Recognition of a charged helical surface by an antibody Fv

A surface on which leucines lie among lysines, arginines and acidic residues poses a mixed chemical problem, because a binder must cover nonpolar atoms without leaving charges deprived of both water and a partner. Such a site, largely helical, on the 4a-hydroxytetrahydrobiopterin dehydratase of Sporocytophaga myxococcoides was the target of an antibody Fv. All structures and effects on binding described here came from computational prediction, and none was measured in a laboratory.

Target sequence: MWQEKENRLEQTFTFKNFSEAFAFMARVALLAEKMDHHPDWSNSWNKVQIQLTTHSAGNRITEKDRKLAEAIDRLIN

Starting Fv: VH: QVQLQQPGAELVKPGASVKLSCKASGYTFTDYFMHWVKQRPGRGLEWIGRIDPKKDIAKYNEKFKSKATLTVDKPSSTAYMQLSSLTSEDSAVYYCAREDPTLILAFDYWGQGTTVTVSS VL: QAVVTQESALTTSPGETVTLTCRSSTGAVILVGFANWVQEKPDHLFTGLIGGTSYRVPGVPARFSGSLIGNKAALTITGAQTEDEAIYFCALESVVTIVFGGGTKLTVL

Here is the predicted structure of the unmutated complex.
């Protein structure tokens, strides 16, 4: 579940191993390229932390962030 | 009802160019990507490229970068593909196909295809 | 370059479950991005079935499902029907390009 915090949507995803975490990141990268909206994110072993904000809107949450979050959620469900 | 309408056939001469059309209806044209796909007998399907009509930005298969140019006309909800310097290798059926980039649904609806015949 | 391989032909019977597969020469399908499935019927009638590896296009019958099985993408038809006789293409999608498989001719007898 995405947490709304200081003008960012944040979520951490945990996987069985690094390969599954990396595969998830590859799919997120594809979604980000299609939507021309890219996350701030990090990966450590089986965990992927994602933060969404719209830098061009002054680092605020916009509909672009919400649509990308929704698309990312569909990858997990 | 989503529909992608393409002309049935084009007969063209080697060395010429042709501009293929794909008229969309039944949805908001600018919210969806448009792909173009080539089909030759025995060669299967080849992805040519896609265009984002909202941003007017196209992405191409490297094989087709010098052959195909993708454009849109937003007022008429029409996507175009121009094929240049035609040779017999360009004789094929060409399809347009829609993508919903937010629901992760590539190639959800297809046109009927335009048969391009390059002959001398 | 990547080669995407599908069974050339499969035969099934009405009511049977059949699984079509799709693999990439460059590695496991999960690592390249998404698999998409389309159906071709006579007179160049193409319809989308599955996008994003497992998401059914609205209106596609529930008997069609997409998944990953090992290093391959799979299209499963649970309870095949005679109207499912068609050619099925997968398209493997990455950030860089999209590559179609050669297609599987499914016969339902």
């Amino acid at each position: 579940m995405w947490q709304e915090k200081e003008n960012r949507l944040e979520q951490t995803f945990t996987f069985k191993n690094f390969s599954e975490a990396f595969a998830f990141m590859a799919r997120v990268a594809l979604l980000a390229e299609k939507m021309d909206h890219h996350p701030d994110w990090s990966n450590s072993w089986n965990k992927v932390q994602i933060q969404l904000t719209t830098h061009s809107a002054g680092n605020r949450i916009t509909e672009k962030d919400r649509k990308l979050a929704e698309a990312i959620d569909r990858l997990i469900n | 009802q989503v529909q992608l309408q393409q002309p049935g056939a084009e007969l063209v001469k080697p060395g010429a160019s042709v501009k293929l059309s794909c008229k969309a209806s039944g949805y908001t044209f600018t919210d969806y990507f448009m792909h173009w796909v080539k089909q030759r007998p025995g060669r299967g399907l080849e992805w040519i490229g896609r265009i984002d009509p909202k941003k007017d930005i196209a992405k191409y298969n490297e094989k087709f970068k010098s052959k195909a140019t993708l454009t849109v006309d937003k007022p008429s909800s029409t996507a175009y593909m121009q094929l240049s310097s035609l040779t017999s290798e360009d004789s094929a059926v060409y399809y347009c196909a829609r993508e919903d980039p937010t629901l992760i649904l590539a190639f959800d609806y297809w046109g009927q295809g335009t048969t391009v015949t390059v002959s001398s | 370059q990547a080669v995407v391989t599908q069974e050339s032909a499969l035969t099934t019977s009405p009511g049977e479950t059949v699984t079509l597969t799709c693999r990439s020469s460059t590695g496991a399908v999960i690592l390249v991005g998404f698999a998409n499935w389309v159906q071709e019927k006579p007179d160049h009638l193409f319809t989308g079935l599955i996008g994003g590896t497992s998401y059914r296009v609205p209106g596609v019958p529930a008997r069609f499902s997409g998944s990953l099985i090992g290093n391959k993408a799979a299209l499963t038809i649970t309870g095949a029907q005679t109207e499912d006789e068609a050619i099925y293409f997968c398209a493997l999608e990455s950030v860089v390009t999209i590559v179609f498989g050669g297609g599987t001719k499914l016969t339902v007898l």

Numbering is sequential along each chain. Binder residues are marked VH or VL, and unmarked residues belong to the target. Each candidate was built from and compared with the current lead, initially the starting Fv.

The first candidate combined VH F33Y, at a ring resting against Lys34, with VL S94W, at a serine grazing Leu30. Carrying these substitutions, the modelled complex appeared less stable than the current lead. No reliable binding geometry emerged, so the loss could not be traced to either enlarged side chain.

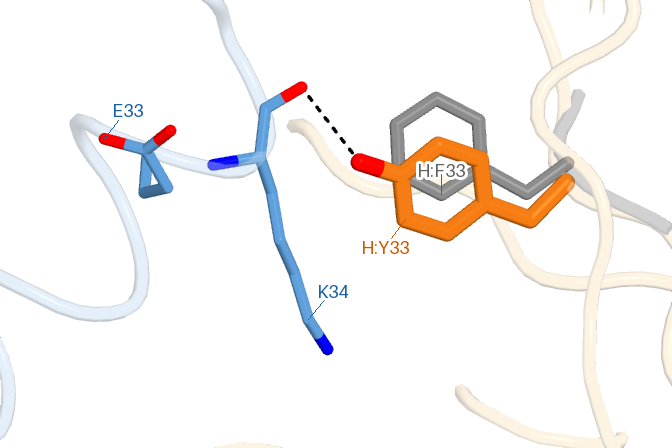
VH F33Y beside Glu33 and Lys34, with the old side chain gray, the new one orange and target residues blue. These views use one predicted model apiece and draw its polar contacts as dashes; some don't hold up in repeat predictions, and the text doesn't count them.

VH E99Y and VL E93D altered two glutamates that formed salt bridges with Lys34, the latter also contacting Leu30. Under this pair, predicted binding was worse. The Fv could not be placed with confidence, but removing one carboxylate and shortening the reach of the other may have left the lysine poorly compensated.

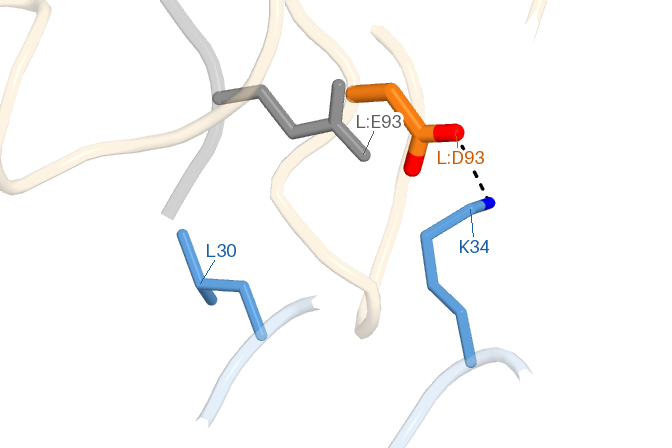
VL E93D with target Leu30 and Lys34.

The next candidate carried VH F33L and VH R50A, both beside Lys34, with VH L103I and VL Y55W, both at residues lying against Arg74. The tyrosine also hydrogen bonded to the backbone of Arg74 and Leu75. When binding was modelled, the result was a loss relative to the current lead. Its geometry was uncertain, and any benefit from removing a positive charge near Lys34 could not be judged.

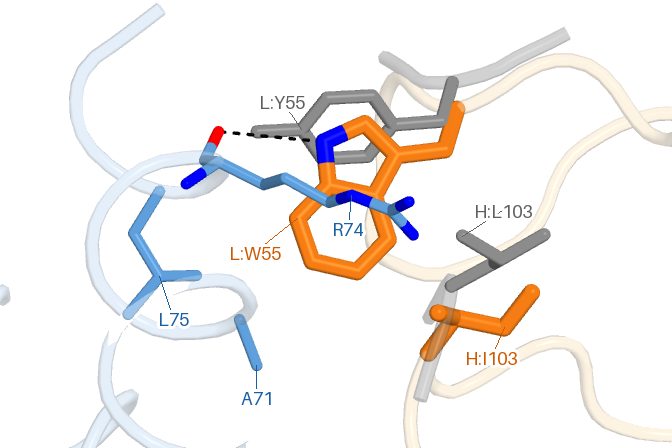
VL Y55W and VH L103I near target Ala71, Arg74 and Leu75.

VH T102V exchanged a hydroxyl for a methyl group at a CDR-H3 residue that made a backbone hydrogen bond with Arg74. The predicted interaction gained strength, and this candidate became the current lead. The valine lay against Lys67 and Glu70, while VH Glu99 gained packing with Lys34. VH Lys55 acquired a hydrogen bond to the Met35 backbone, although it also approached the like charge of Lys64. Since threonine and valine are similar in shape, the gain probably reflected a better match to the hydrocarbon stems of Lys67 and Glu70.

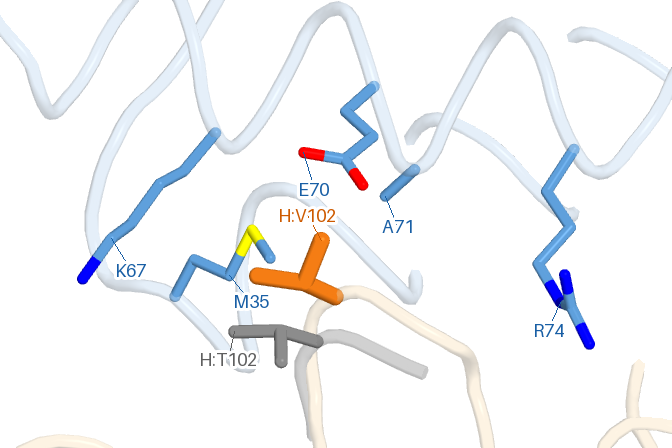
VH T102V among target Met35, Lys67, Glu70, Ala71 and Arg74.

VL G33K replaced a CDR-L1 glycine that made a backbone hydrogen bond with Arg27. With this substitution, the computed complex appeared less stable than the current lead. The lysine only brushed Arg27 and Leu30, and both the hydrogen bond and the packing of VH Glu99 against Lys34 disappeared. Glycine may have permitted a close approach that a long cationic side chain beside an arginine did not.

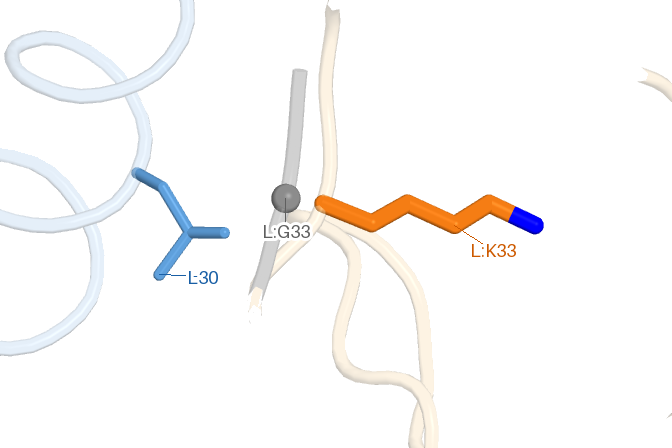
VL G33K beside target Leu30.

VH F33R replaced the ring against Lys34, and VH L103H replaced a leucine that met Arg74 through packing and a backbone hydrogen bond. Under these substitutions, predicted binding was far worse. No dependable arrangement was found, although charge repulsion from Lys34 and poorer nonpolar contact with Arg74 were both plausible causes.

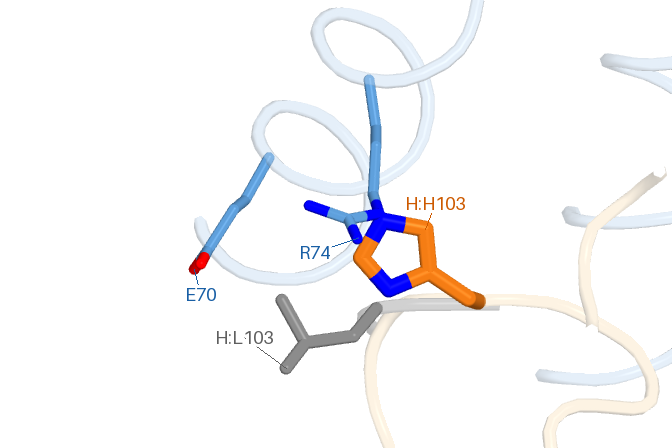
VH L103H, overlaid on the earlier design's pose, with target Glu70 and Arg74.

Another candidate joined VH R50H, VH I104V, VL G33D and VL T53E. The isoleucine had contacted Leu31, Arg74 and Leu75, and the glycine had bonded with Arg27, whereas the arginine and threonine only skimmed Lys34 and Arg27, respectively. The computed result for binding was a large loss relative to the current lead. The interface was unresolved, leaving reduced coverage of the leucines and loss of the glycine as possible explanations.

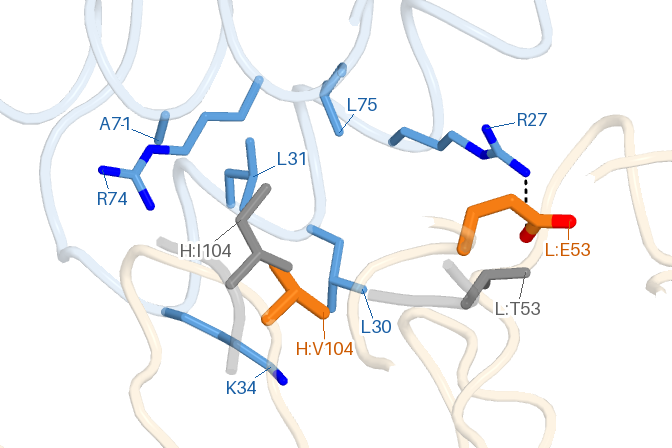
VH I104V and VL T53E with target Arg27, Leu31, Arg74, Leu75 and neighbors.

VH E99D shortened a glutamate that packed and paired with Lys34, while VL V95L enlarged a valine touching Glu33. The modelled interaction gained strength over the current lead, and both substitutions were retained. The aspartate kept the salt bridge without the packing, and the leucine still touched Glu33. These contacts did not explain the improvement or single out either substitution.

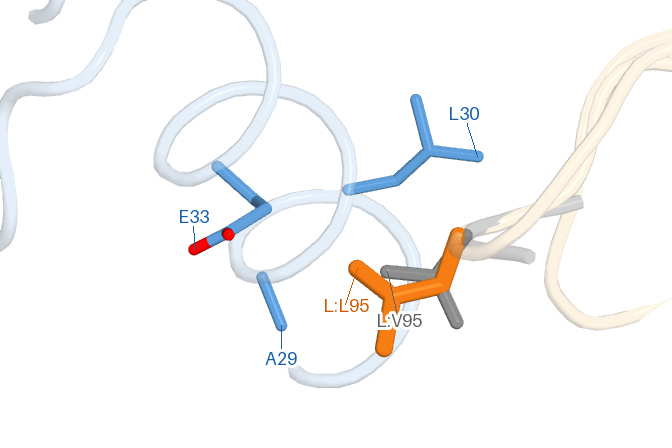
VL V95L beside target Ala29, Leu30 and Glu33.

VH V102A and VL V32A trimmed two valines, the first lying against Lys67 and Glu70 and the second against Ala26. Carrying both, the predicted complex appeared less stable than the current lead. The alanines made only marginal contacts, and VH Asp31 lost a salt bridge with Lys67. New contacts from VH Lys55 to Asp36 and VL Leu31 to Arg27 apparently did not compensate, suggesting that valine's bulk mattered at one or both positions.

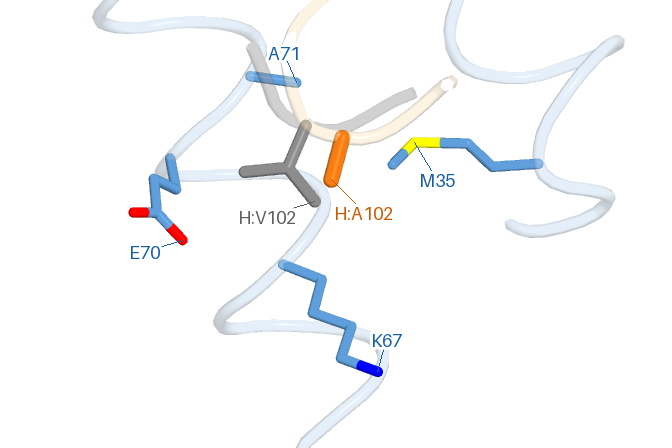
VH V102A with target Met35, Lys67, Glu70 and Ala71.

VH L103K and VL L95F changed the leucines contacting Arg74 and Glu33, respectively. Under this pair, predicted binding was essentially unaffected, and the current lead stood. The lysine preserved the packing and backbone hydrogen bond with Arg74, perhaps because its methylene chain could stand in for leucine. The phenylalanine extended its reach to Ala29 and Leu30, although the pair brought no net benefit.

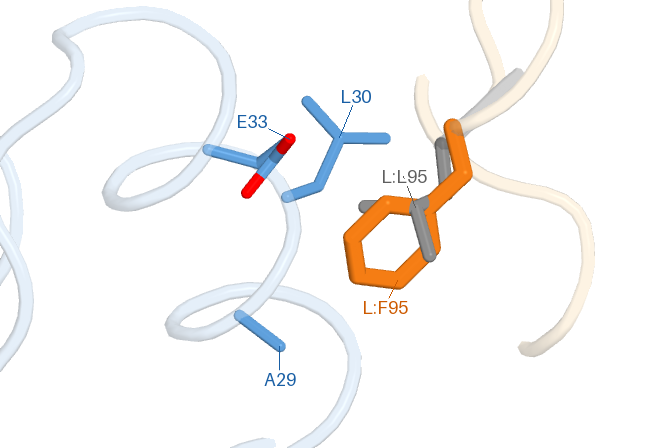
VL L95F beside target Ala29, Leu30 and Glu33.

VL Y55N removed a CDR-L2 ring that leaned on Arg74 and hydrogen bonded to its backbone. When binding was computed, the result was approximate parity with the current lead, which was kept. The asparagine scarcely reached Arg74, implying that the tyrosine's contacts had contributed little overall.

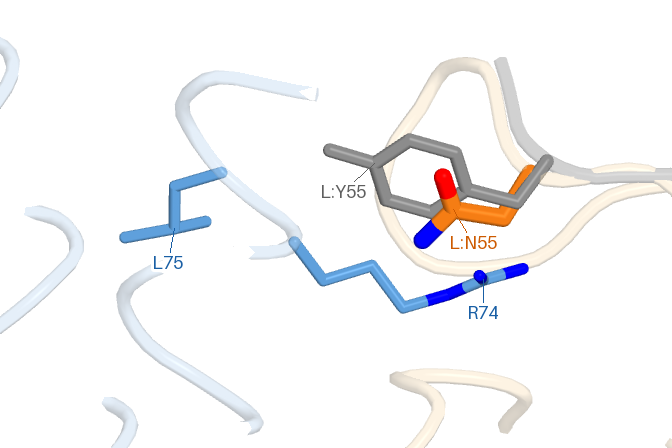
VL Y55N near target Arg74 and Leu75.

VH D31Q, VH F33E, VH I104Y and VL F34W were introduced together. The first two residues had paired with Lys67 and packed against Lys34, respectively. The other two shared Leu31 and Leu75, with VL Phe34 also covering Arg27 and Leu30. The predicted interaction lost much of its strength against the current lead. No trustworthy structure resulted, but larger rings may have crowded the leucine patch, and the altered charges could also have contributed.

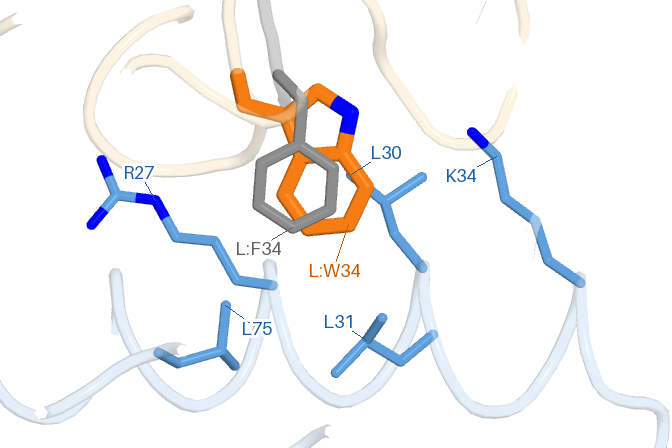
VL F34W among target Arg27, Leu30, Leu31, Lys34 and Leu75.

A further candidate combined VH I57K and VL S54K, at positions without persistent contacts, with VL L31K, at a leucine grazing Ala23 and Arg27, and VL Y55N, at the tyrosine against Arg74. Carrying these substitutions, the modelled complex appeared more stable and became the current lead. VH Lys57 formed a salt bridge with Asp36, VL Lys31 made a backbone hydrogen bond with Arg27, and VL Lys54 bonded to Asn77 and the Arg74 backbone. VL Asn55 rested against Arg74, and VH Ile104 reached Ala71. Because VL Y55N alone had been neutral, the gain probably involved the lysines' new polar contacts, though none was tested separately.

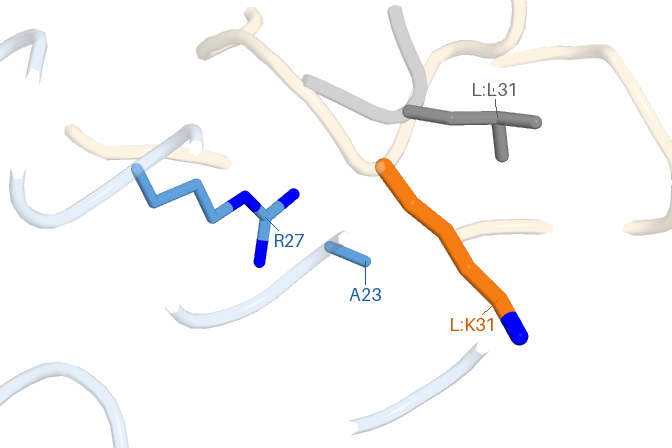
VL L31K near target Ala23 and Arg27.

VH F33Y, VH R50S and VH D99N altered two packing partners and a salt bridge partner of Lys34, while VL F34E replaced the ring over Arg27 and the leucine patch. Under these substitutions, predicted binding was far worse. The binding mode was indeterminate, but neutralizing a partner of Lys34 and putting a carboxylate against leucines would each be expected to be costly.

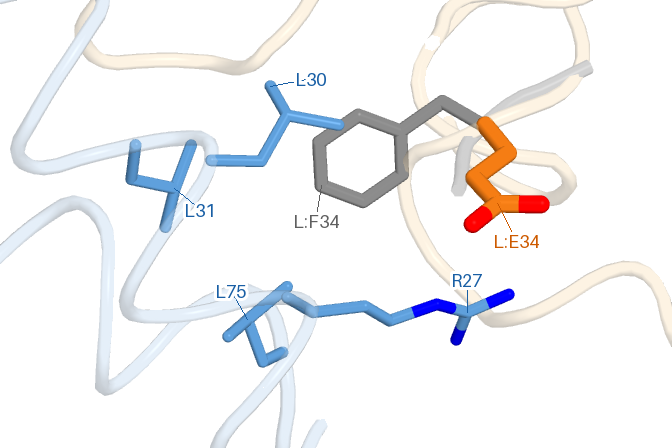
VL F34E, overlaid on the earlier design's pose, with target Arg27, Leu30, Leu31 and Leu75.

VL F34L alone changed the same ring, which contacted Arg27, Leu30, Leu31 and Leu75. The computed result for binding was near parity, and the current lead remained. Leucine retained only Arg27 and Leu30, while VL Val32 gained contact with Ala23 and VL Glu93 with Leu30. A smaller nonpolar residue thus seemed adequate, possibly because its neighbors made up the difference.

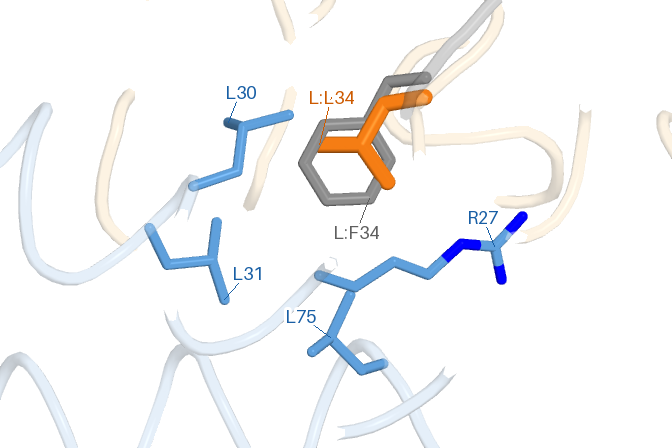
VL F34L with target Arg27, Leu30, Leu31 and Leu75.

VL F34W enlarged that ring on the leucine patch, and VL E93V removed a carboxylate paired with Lys34. The modelled interaction weakened greatly against the current lead. Without a credible placement of the Fv, crowding by the indole could not be distinguished from loss of the salt bridge.

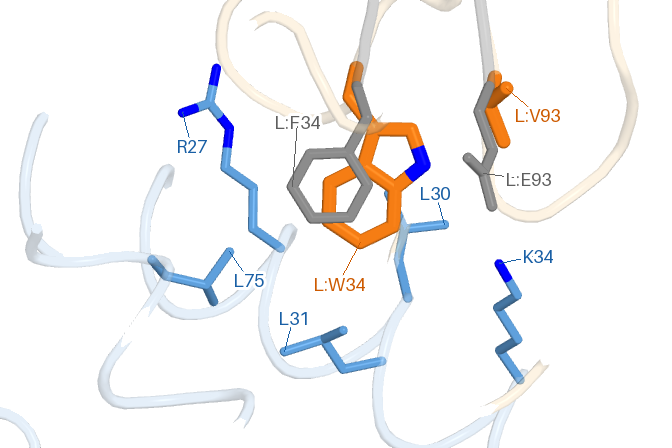
VL F34W and VL E93V among target Arg27, Leu30, Leu31, Lys34 and Leu75.

VH F33I replaced the ring against Lys34, and VH D52N neutralized a CDR-H2 aspartate that had no consistent target contact. Carrying this pair, the predicted complex appeared more stable, and it became the current lead. The isoleucine maintained packing with Lys34, and the asparagine hydrogen bonded to that residue's backbone. VH Asp99 gained packing with Lys34, as did VH Pro101 with Lys34 and Met35, although VH Ile104 lost Ala71. A smaller hydrophobic residue and an amide donor may together have allowed a closer fit.

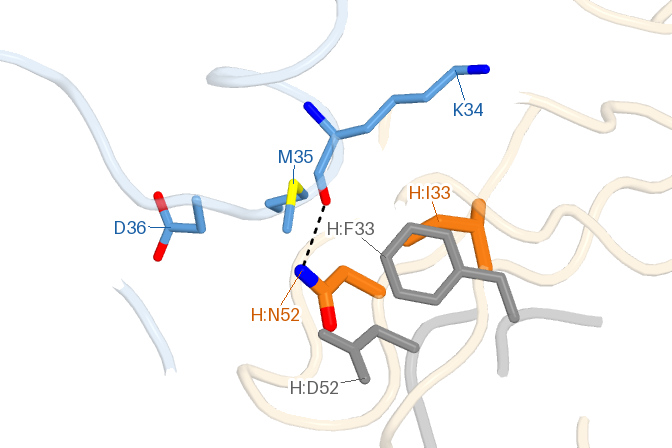
VH F33I and VH D52N beside target Lys34, Met35 and Asp36.

VH K54E reversed a positive charge near Lys67, accompanied by VL F34L at the ring on the leucine patch. Under these substitutions, predicted binding was about the same, and neither was adopted. The glutamate merely brushed Lys64, and the leucine again contacted Arg27 and Leu30. As VL F34L had been neutral before, repulsion between VH Lys54 and Lys67 had probably cost little.

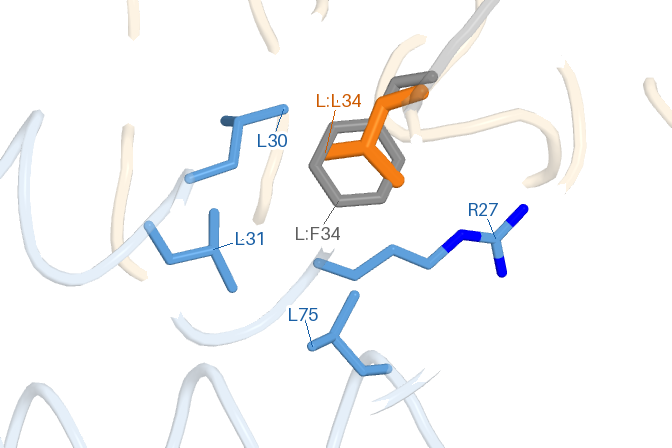
VL F34L among target Arg27, Leu30, Leu31 and Leu75.

The best design overall carried F33I, D52N, I57K, E99D and T102V in VH, and L31K, S54K, Y55N and V95L in VL. Its predicted binding was far better than that of the starting Fv, and its confidently modelled interface included a salt bridge from VL Lys31 to Glu20.

Final Fv: VH: QVQLQQPGAELVKPGASVKLSCKASGYTFTDYIMHWVKQRPGRGLEWIGRINPKKDKAKYNEKFKSKATLTVDKPSSTAYMQLSSLTSEDSAVYYCARDDPVLILAFDYWGQGTTVTVSS VL: QAVVTQESALTTSPGETVTLTCRSSTGAVIKVGFANWVQEKPDHLFTGLIGGTKNRVPGVPARFSGSLIGNKAALTITGAQTEDEAIYFCALESLVTIVFGGGTKLTVL

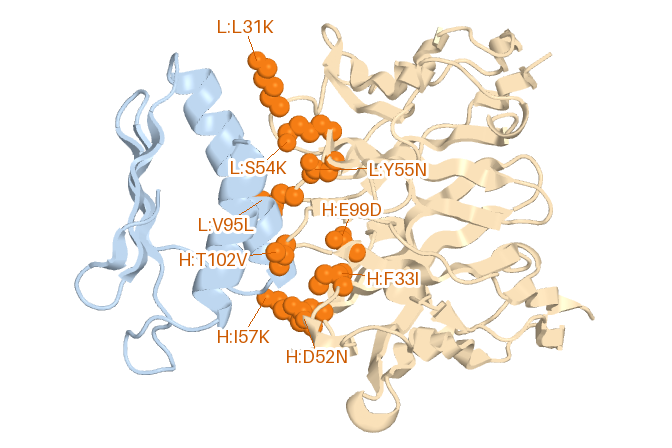
The final complex, with the target pale blue, the binder pale orange and side chains that differ from the start as orange spheres.

The predictions favored a binder that enclosed Lys34, with carboxylates at VH 99 and VL 93, a nonpolar side chain at VH 33 and a hydrogen bonding amide at VH 52. They also favored moderately sized hydrophobic residues on the leucine patch, namely isoleucine at VH 104 and phenylalanine or leucine at VL 34. Single substitutions supported valine over threonine at VH 102 and glycine over lysine at VL 33. Around this core, lysines reaching Glu20, Asp36 and Asn77 were favored as a group, while VL 55 and VL 95 tolerated variation.

The choices to avoid were less certain, because most occurred in combination. Predicted losses accompanied every candidate that removed either carboxylate paired with Lys34, placed a charge at VH 33, replaced VH Arg50 or VH Ile104, or put tryptophan or glutamate at VL 34. On balance, the models preferred nonpolar packing without excess bulk, bordered by partners for the target's charges and exposed backbone.